Tuning a helical minibinder against a COQ10 START domain protein

The surface this binder covers is made largely of loops and an adjoining stretch of helix, with phenylalanine, leucine and methionine side chains beside a polar patch bearing arginine and aspartate. It belongs to the coenzyme Q-binding protein COQ10 START domain-containing protein of a Spirochaetaceae bacterium.

Target sequence: MRLVSTLLLTTLCGAFAWSVDYPLAVADGADFSALLQNPTEISFTVDTAPPASASTASIGDLHAVYPVSIDALRRVVTDYSSYPEFSPRVIRSYATRVSEEPLVWRQRLTLSFRVLFFGSDYDYYLEVVEPPLGPDRFAIYYRMDESLDGRLSDVAGSWFLQAVEIDGEEHTYVRYFNSIYFAQDQFGLRMALRNLGARDLKMAMDAFYQEAERRMRE

Starting minibinder, 64 residues: MTLKELKEKMEKIVKELKQGKITKREFKIKMAKLENEFEKNATDEEIKEMDKLVMDIYEKNLLR

The two are predicted to dock like this:
């Protein structure tokens, strides 16, 4: 067996397994009281020359602190079939359990991303993994396993939740990571992502919190 | 390419669309190619100016 063949097999498995470094932790230097007052973008970038078969990529990393228990919020995050009822731009979402240990779902999503004078619907499957983290933390991480319309080359992201105490009350720190790799160039897409993409991710985070709070009032 | 050159080329493609010389699909493809060409070597400040230009083109030509 040639060394090249061994490296190719290792690279394929290793690259797929380790190609995304999901931020499943509290961001360095996070100030929970400040985040409660003003949720903030850690970073948001638009890559104009992404690798592989993609033409454009947007990569967002955001965090916030919400006045809600971690249990209440994680129930919303894992309620995949209800996403269209509260999450902006989600037209369709449902998930089928693929594995119990580790807990893995296959989620179908249809997103309507329409900004300014352009947009499309995006229809795809995610593999979603819920790693075991303990009682004060929760996460999911996800990767696209199929694009049904060929408009996306890749999707990867995560939710990380950690219970925090502020003034004697339980709050939840949320870190939301989302990357989308678009298969084809579109006039004005990068402009829309640069100017509106982080705001749209923030609105998505807020929508999940608002649903958690609504459910607690019921 | 300079921002002035980009604007001139984009305005020419808009004129071709309004004259019926190209389709909306051809327009979008040509415009996307110009965006890509400009962005390859653009500074962050030049990209901000390009975004304003693209927005202006959409507003003036899709509202008219």
């Amino acid at each position: 067996m040639r060394l090249v063949s061994t490296l190719l097999l290792t690279t394929l498995c290793g690259a797929f397994a380790w190609s995304v470094d999901y931020p499943l932790a509290v961001a360095d230097g996070a100030d929970f009281s400040a985040l409660l007052q003003n949720p903030t973008e850690i970073s948001f970038t638009v890559d104009t020359a992404p690798p592989a078969s993609a033409s454009t990529a947007s990569i967002g990393d955001l965090h916030a602190v919400y006045p809600v228990s971690i249990d209440a919020l994680r129930r919303v995050v894992t309620d995949y079939s209800s996403y269209p009822e509260f999450s902006p731009r989600v037209i369709r979402s449902y998930a089928t359990r693929v594995s119990e240990e580790p807990l893995v779902w296959r989620q179908r999503l249809t997103l309507s991303f329409r900004v300014l004078f352009f947009g499309s619907d995006y229809d795809y499957y995610l593999e979603v993994v819920e790693p075991p983290l303990g009682p004060d933390r929760f996460a999911i991480y996800y990767r696209m396993d199929e694009s049904l319309d060929g408009r996306l080359s890749d999707v990867a992201g995560s939710w990380f939740l950690q219970a925090v105490e502020i003034d004697g009350e339980e709050h939840t720190y949320v870190r939301y990571f989302n990357s989308i790799y678009f298969a084809q160039d579109q006039f004005g897409l990068r402009m829309a992502l640069r100017n509106l993409g982080a705001r749209d991710l923030k609105m998505a985070m807020d929508a999940f919190y608002q649903e958690a709070e609504r459910r607690m009032r019921e | 390419m300079t921002l002035k050159e980009l604007k001139e080329k984009m305005e020419k493609i808009v004129k071709e669309l309004k004259q019926g010389k190209i389709t909306k699909r051809e327009f979008k493809i040509k415009m996307a190619k110009l965006e890509n060409e400009f962005e390859k070597n653009a500074t962050d400040e030049e990209i901000k100016e390009m975004d304003k230009l693209v927005m202006d083109i959409y507003e003036k030509n899709l509202l008219r």

All structures and outcomes here are computed, not measured, with each variant judged by how a structure prediction model scores its interface.

At the start, binder helix 2 lays Phe27, Met31, Ala32 and Glu35 against target Phe187, while its Asn36 and Glu39 meet the polar patch. From helix 3, Asp51 pairs with target Arg194, and Val54, Met55 and Tyr58 cover hydrophobic surface. Each trial mutates the parent, meaning the best binder so far.

Trial 1. Glu35→Asp + Glu59→Val is predicted to be deleterious. Binder Glu35 lies against target Phe187 and hydrogen bonds to the backbone of target Gly188. The shorter aspartate gives up these contacts for a salt bridge to target Arg190, and valine at 59 loses the glutamate's contact with target Phe117. The new charge pair apparently does not repay the losses, though either mutation could be responsible.

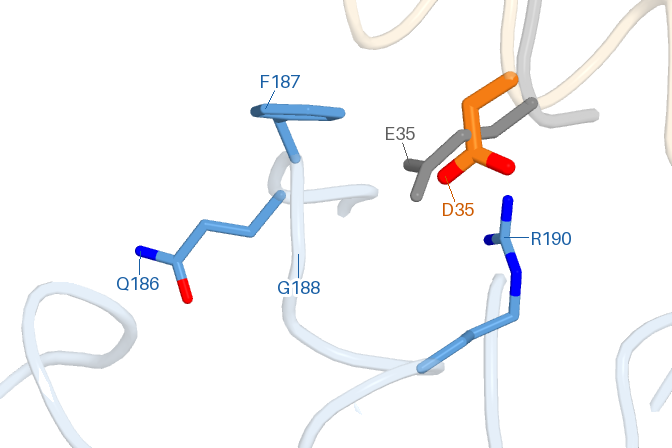
Glu35→Asp near target Phe187, Gly188 and Arg190, with the old side chain gray, the new one orange and target residues blue. Here and below, any dashes link polar atoms that lie close in one sampled model; the description keeps to bonds found in a majority of the models.

Trial 2. Met31→Leu + Asn36→Gln + Asp51→Gln gives a far poorer predicted binder. In the parent, Met31 touches target Phe187, Asn36 hydrogen bonds to target Asp185 and Arg190, and Asp51 engages target Met191, Arg194 and Asn195. The variant cannot be placed reliably on the target. Removing the charge opposite Arg194 is a plausible cause, but is not tested alone.

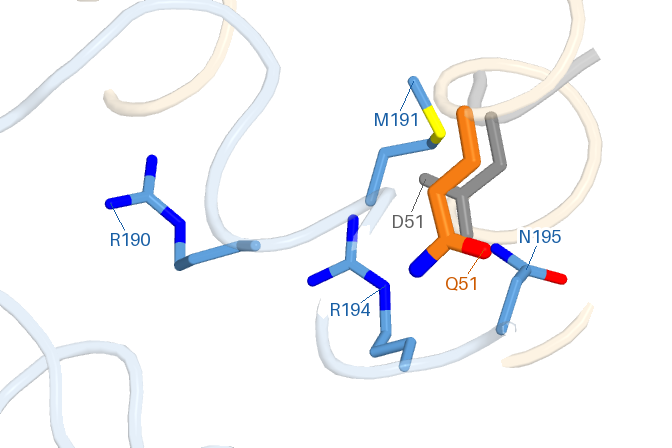
Asp51→Gln, overlaid on the parent's pose, with target Met191, Arg194 and Asn195.

Trial 3. Phe27→Met + Leu62→Met is predicted to be neutral, and the parent stays. Methionine at 27 takes over the contact with target Phe187, while methionine at 62 only grazes target Phe117, where leucine had no stable contact. This suggests that a flexible hydrophobic chain can stand in for the ring at 27.

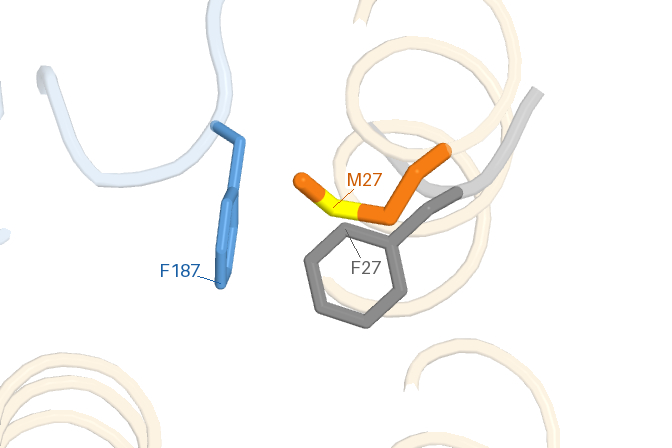
Phe27→Met beside target Phe187.

Trial 4. Tyr58→His scores about level with the parent and is not kept. The tyrosine rests against target Phe117, Phe118 and Phe187 and hydrogen bonds to the Phe187 backbone. Histidine retains only the packing against Phe187, and binder Ala32 loses touch with that residue. The tyrosine's wider reach and its hydrogen bond therefore seem dispensable.

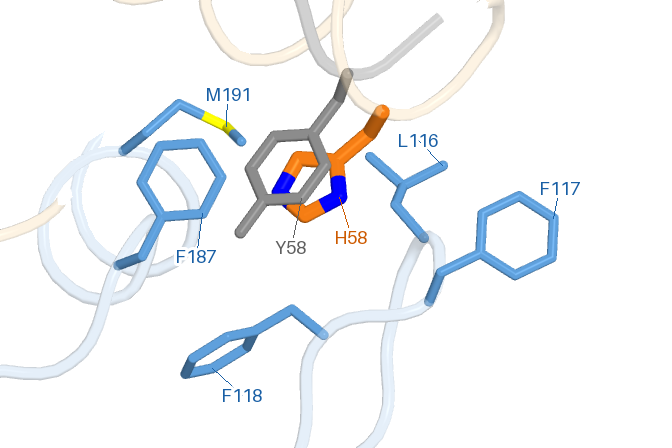
Tyr58→His among target Phe117, Phe118 and Phe187.

Trial 5. Glu39→Thr + Leu62→Met is far inferior by the score. Binder Glu39 forms salt bridges with target Arg190 and Arg194, which a short, uncharged threonine cannot replace, and no dependable binding mode emerges. Since Leu62→Met is tolerated in trial 3, suspicion falls mainly on the loss of the glutamate.

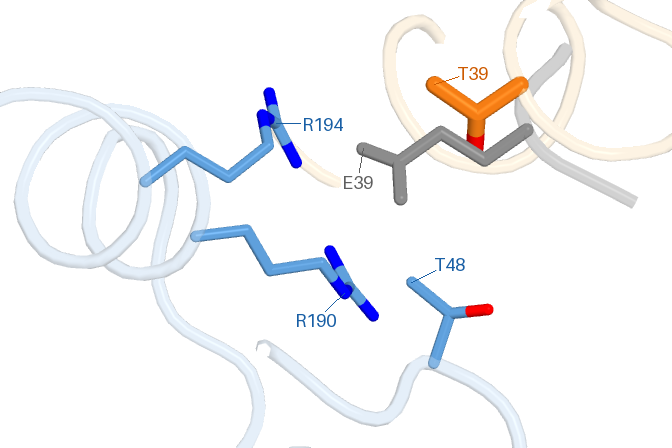
Glu39→Thr with target Thr48, Arg190 and Arg194.

Trial 6. Glu35→Met + Asp51→Trp is predicted to be strongly deleterious. Methionine lacks the carboxylate that bonds to the backbone of target Gly188, and tryptophan puts a large neutral ring where aspartate meets target Arg194 and Asn195. The complex is too uncertain to read new contacts from, so lost polar bonds and crowding both remain possible explanations.

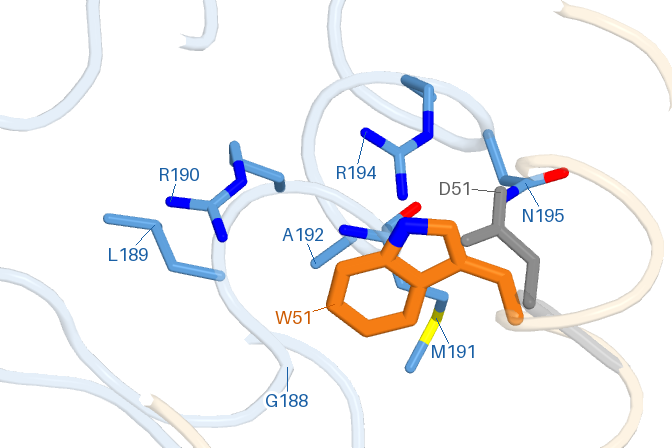
Asp51→Trp, superimposed on the parent's pose, near target Arg190, Met191, Arg194 and Asn195.

Trial 7. With Phe27→Tyr + Glu39→Phe + Leu62→Trp, predicted binding falls sharply. The model finds no convincing placement for this more aromatic binder. As in trial 5, the acid facing target Arg190 and Arg194 is gone, although a hydroxyl near target Phe187 or the added bulk at binder position 62 may also contribute.

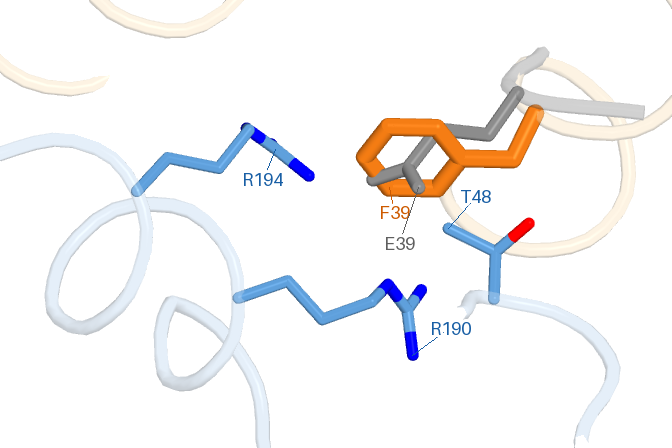
Glu39→Phe, set onto the parent's pose, with target Thr48, Arg190 and Arg194.

Trial 8. Lys28→His + Arg64→Lys is predicted to be beneficial, and this variant becomes the parent. Lysine at 28 only brushes target Phe187, whereas histidine sits against target Gln186 and Phe187 and hydrogen bonds to the latter's backbone. Binder Met10 and Ile57 now reach Phe187 too. Binder Ala32 shifts from that ring to target Asp185, which loses its hydrogen bond with binder Asn36. Neither residue at 64 holds a target contact, so the compact, polar ring at 28 is the likelier source of the gain.

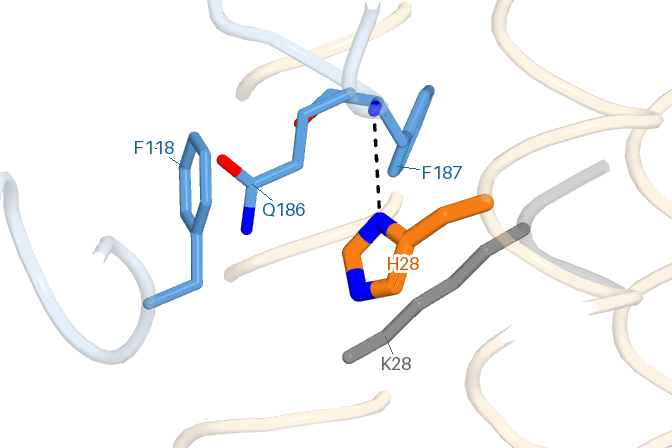
Lys28→His alongside target Phe118, Gln186 and Phe187.

Trial 9. Met10→Phe + Glu39→Pro makes a poorer predicted binder. Position 10 keeps its contact with target Phe187, but proline abandons the salt bridges to target Arg190 and Arg194 and scarcely reaches target Thr48. It may also strain helix 2. A new hydrogen bond from binder Glu35 to the backbone of target Met191 apparently cannot compensate.

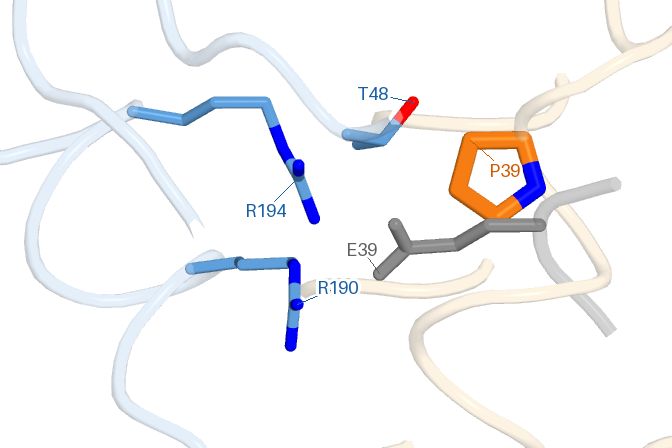
Glu39→Pro near target Thr48, Arg190 and Arg194.

Trial 10. Ala32→Phe is superior by the score and is carried forward. Alanine touches target Asp185 and Gln186; phenylalanine keeps these neighbors and extends to target Ser55 and Arg190. As the only mutation, it earns the credit. The ring probably fills space that the methyl group leaves open, a reminder that polar residues also offer surfaces to pack against.

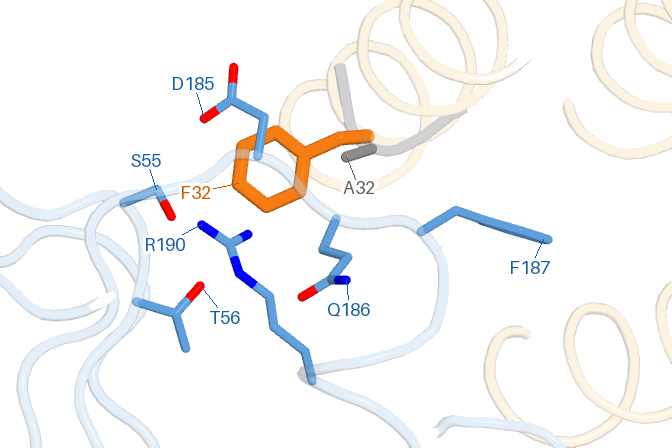
Ala32→Phe with target Ser55, Asp185, Gln186 and Arg190.

Trial 11. Met31→His + Asp51→Glu + Glu59→Met is predicted to be highly deleterious. The variant has no trustworthy docked arrangement. Histidine brings polarity next to target Phe187, and glutamate at 51 keeps the charge but may be too long for the fit with target Arg194 and Asn195. Binder Glu59 hardly meets target Phe117 in this parent, making the other mutations stronger suspects.

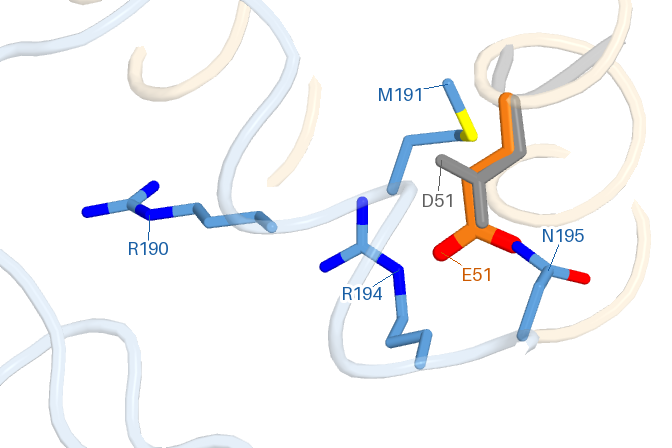
Asp51→Glu, overlaid on the parent's pose, beside target Met191, Arg194 and Asn195.

Trial 12. Leu63→Lys leaves predicted binding essentially unchanged, so leucine stays. The lysine, in the binder's terminal loop, lets go of target Phe117, and binder Ile57 comes away from target Phe187. Those contacts appear to contribute little.

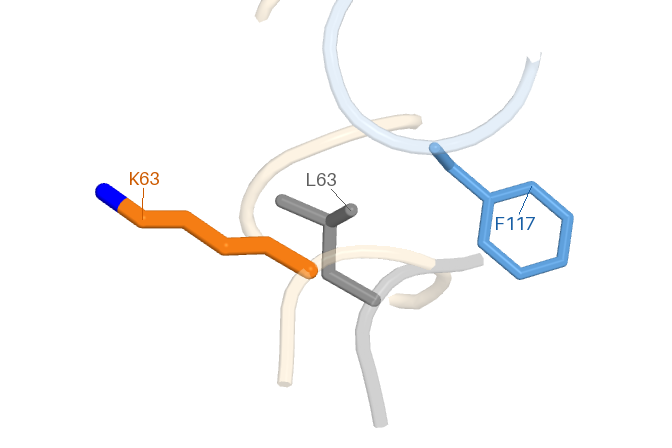
Leu63→Lys and target Phe117.

Trial 13. Arg25→His + Phe32→Trp + Leu63→Ile yields a much poorer predicted binder. Tryptophan trades target Ser55 and Arg190 for Phe187. Meanwhile binder Met10 leaves Phe187, binder His28 loses its hydrogen bond, and binder Val54 parts from target Met191. Isoleucine at 63 loses target Phe117, a loss tolerated in trial 12, and position 25 has no lasting contact before or after. An oversized ring at 32 disturbing its neighbors is a reasonable but unproven reading.

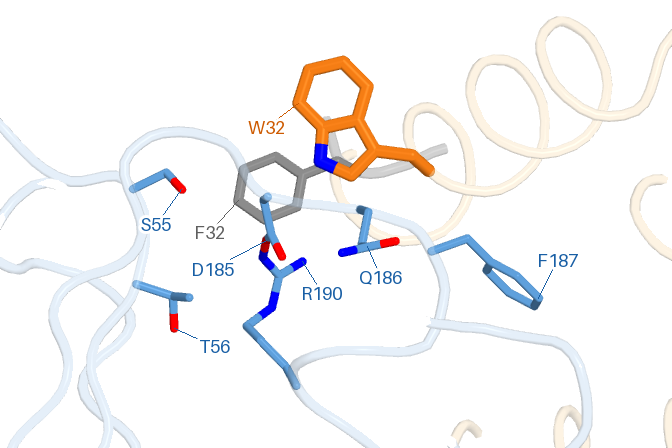
Phe32→Trp amid target Ser55, Asp185, Gln186, Phe187 and Arg190.

Trial 14. Ile29→Val + Asn36→Asp + Tyr58→Val produces a better predicted binder, which replaces the parent. Aspartate at 36 turns a hydrogen bond with target Arg190 into a salt bridge. Valine at 58 still meets target Phe117 and Phe187 without the tyrosine's hydrogen bond, consistent with trial 4, and valine at 29 just skims target Asp185. Better charge pairing is an appealing explanation, but the gain belongs to the set.

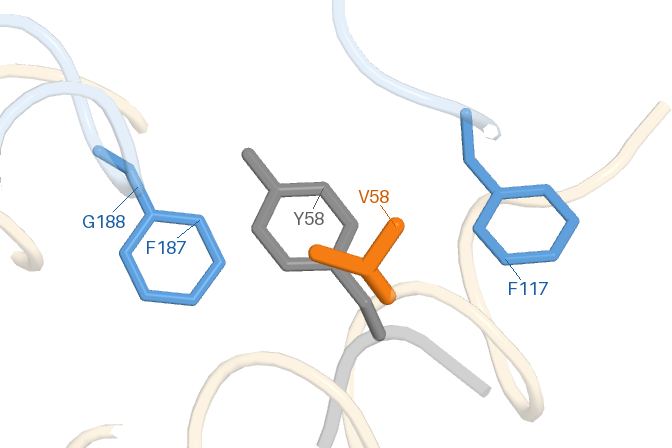
Tyr58→Val with target Phe117, Phe187 and Gly188.

Trial 15. Glu35→Gln + Asp36→Asn + Ile57→Phe is greatly inferior by the score. The amides preserve shape but remove negative charge near target Arg190, including the salt bridge from 36, while position 57 grows beside target Phe187. The binder's placement becomes uncertain. Earlier parents dock with Asn36, so that reversal alone seems unlikely to explain so large a drop.

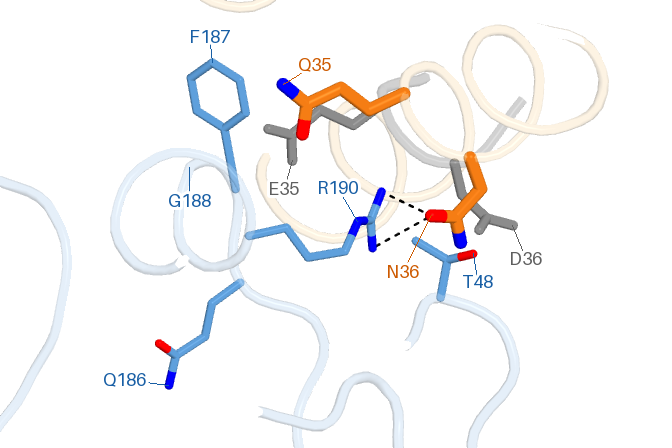
Glu35→Gln + Asp36→Asn near target Phe187, Gly188 and Arg190.

Trial 16. For Phe27→Leu + His28→Trp, the prediction is strongly deleterious. Leucine loses target Phe187, which methionine still reaches in trial 3. Tryptophan touches Phe187 but lacks the histidine's backbone hydrogen bond and its contact with target Gln186. Binder Phe32 also slips from target Ser55 toward Phe187. The resemblance to trial 13 suggests that extra bulk here upsets the fit around the target loop.

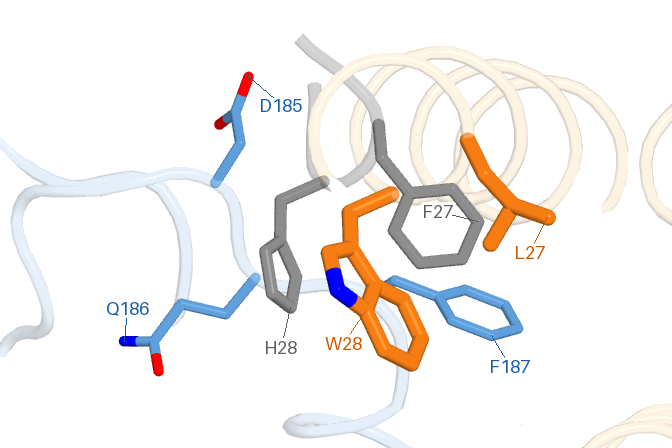
Phe27→Leu + His28→Trp with target Asp185, Gln186 and Phe187.

Trial 17. Leu63→Lys, tried on the current parent, is again predicted to be neutral and is not adopted. This time lysine keeps the leucine's contact with target Phe117, presumably through its aliphatic stem. A similar outcome with or without that contact suggests a permissive position.

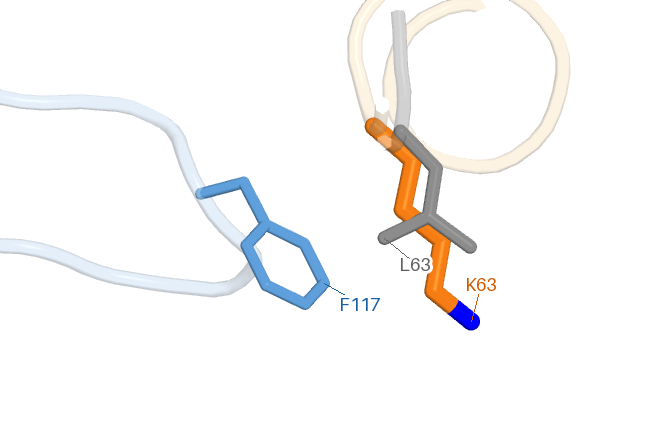
Leu63→Lys next to target Phe117.

The best design overall comes from trial 14 and carries Lys28→His + Ile29→Val + Ala32→Phe + Asn36→Asp + Tyr58→Val + Arg64→Lys. It is a far better predicted binder than the start, and its interface is modelled with confidence.

Final sequence: MTLKELKEKMEKIVKELKQGKITKREFHVKMFKLEDEFEKNATDEEIKEMDKLVMDIVEKNLLK

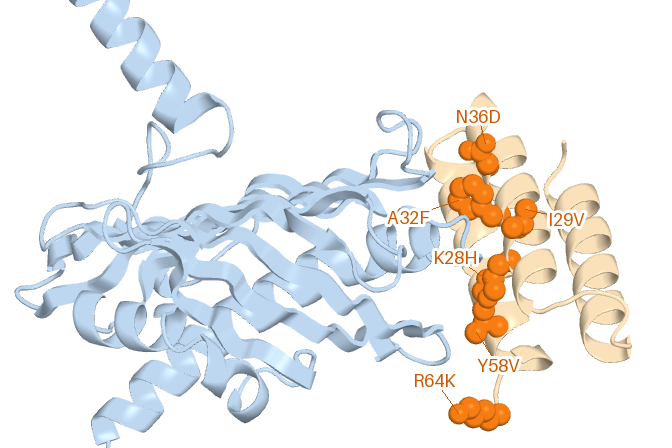
The whole final complex, with the target pale blue, the binder pale orange and side chains that differ from the start as orange spheres.

The predictions favor a binder that closely surrounds target Phe187. Binder Met10, Phe27, Met31, Val54, Ile57, Val58 and Leu62 supply the hydrophobic lining, and Met55 covers target Leu116, Phe117 and Met191. Binder His28 and Glu35 add hydrogen bonds to the target loop's backbone, which appear to call for a compact polar ring and a long acid. At binder position 32, phenylalanine reaching target Ser55 and Arg190 is the only gain traced to a single mutation.

Opposite target Arg190 and Arg194, the predictions favor acids: Asp36, Glu39 and Asp51. Every variant replacing binder Glu35, Glu39 or Asp51 scores lower, even when the charge is kept, although each also carries other mutations. With the same caution, tryptophan at 28 or 32 and replacements for Met31 are best avoided. Binder positions 58 and 63 look more forgiving, and 27 accepts methionine.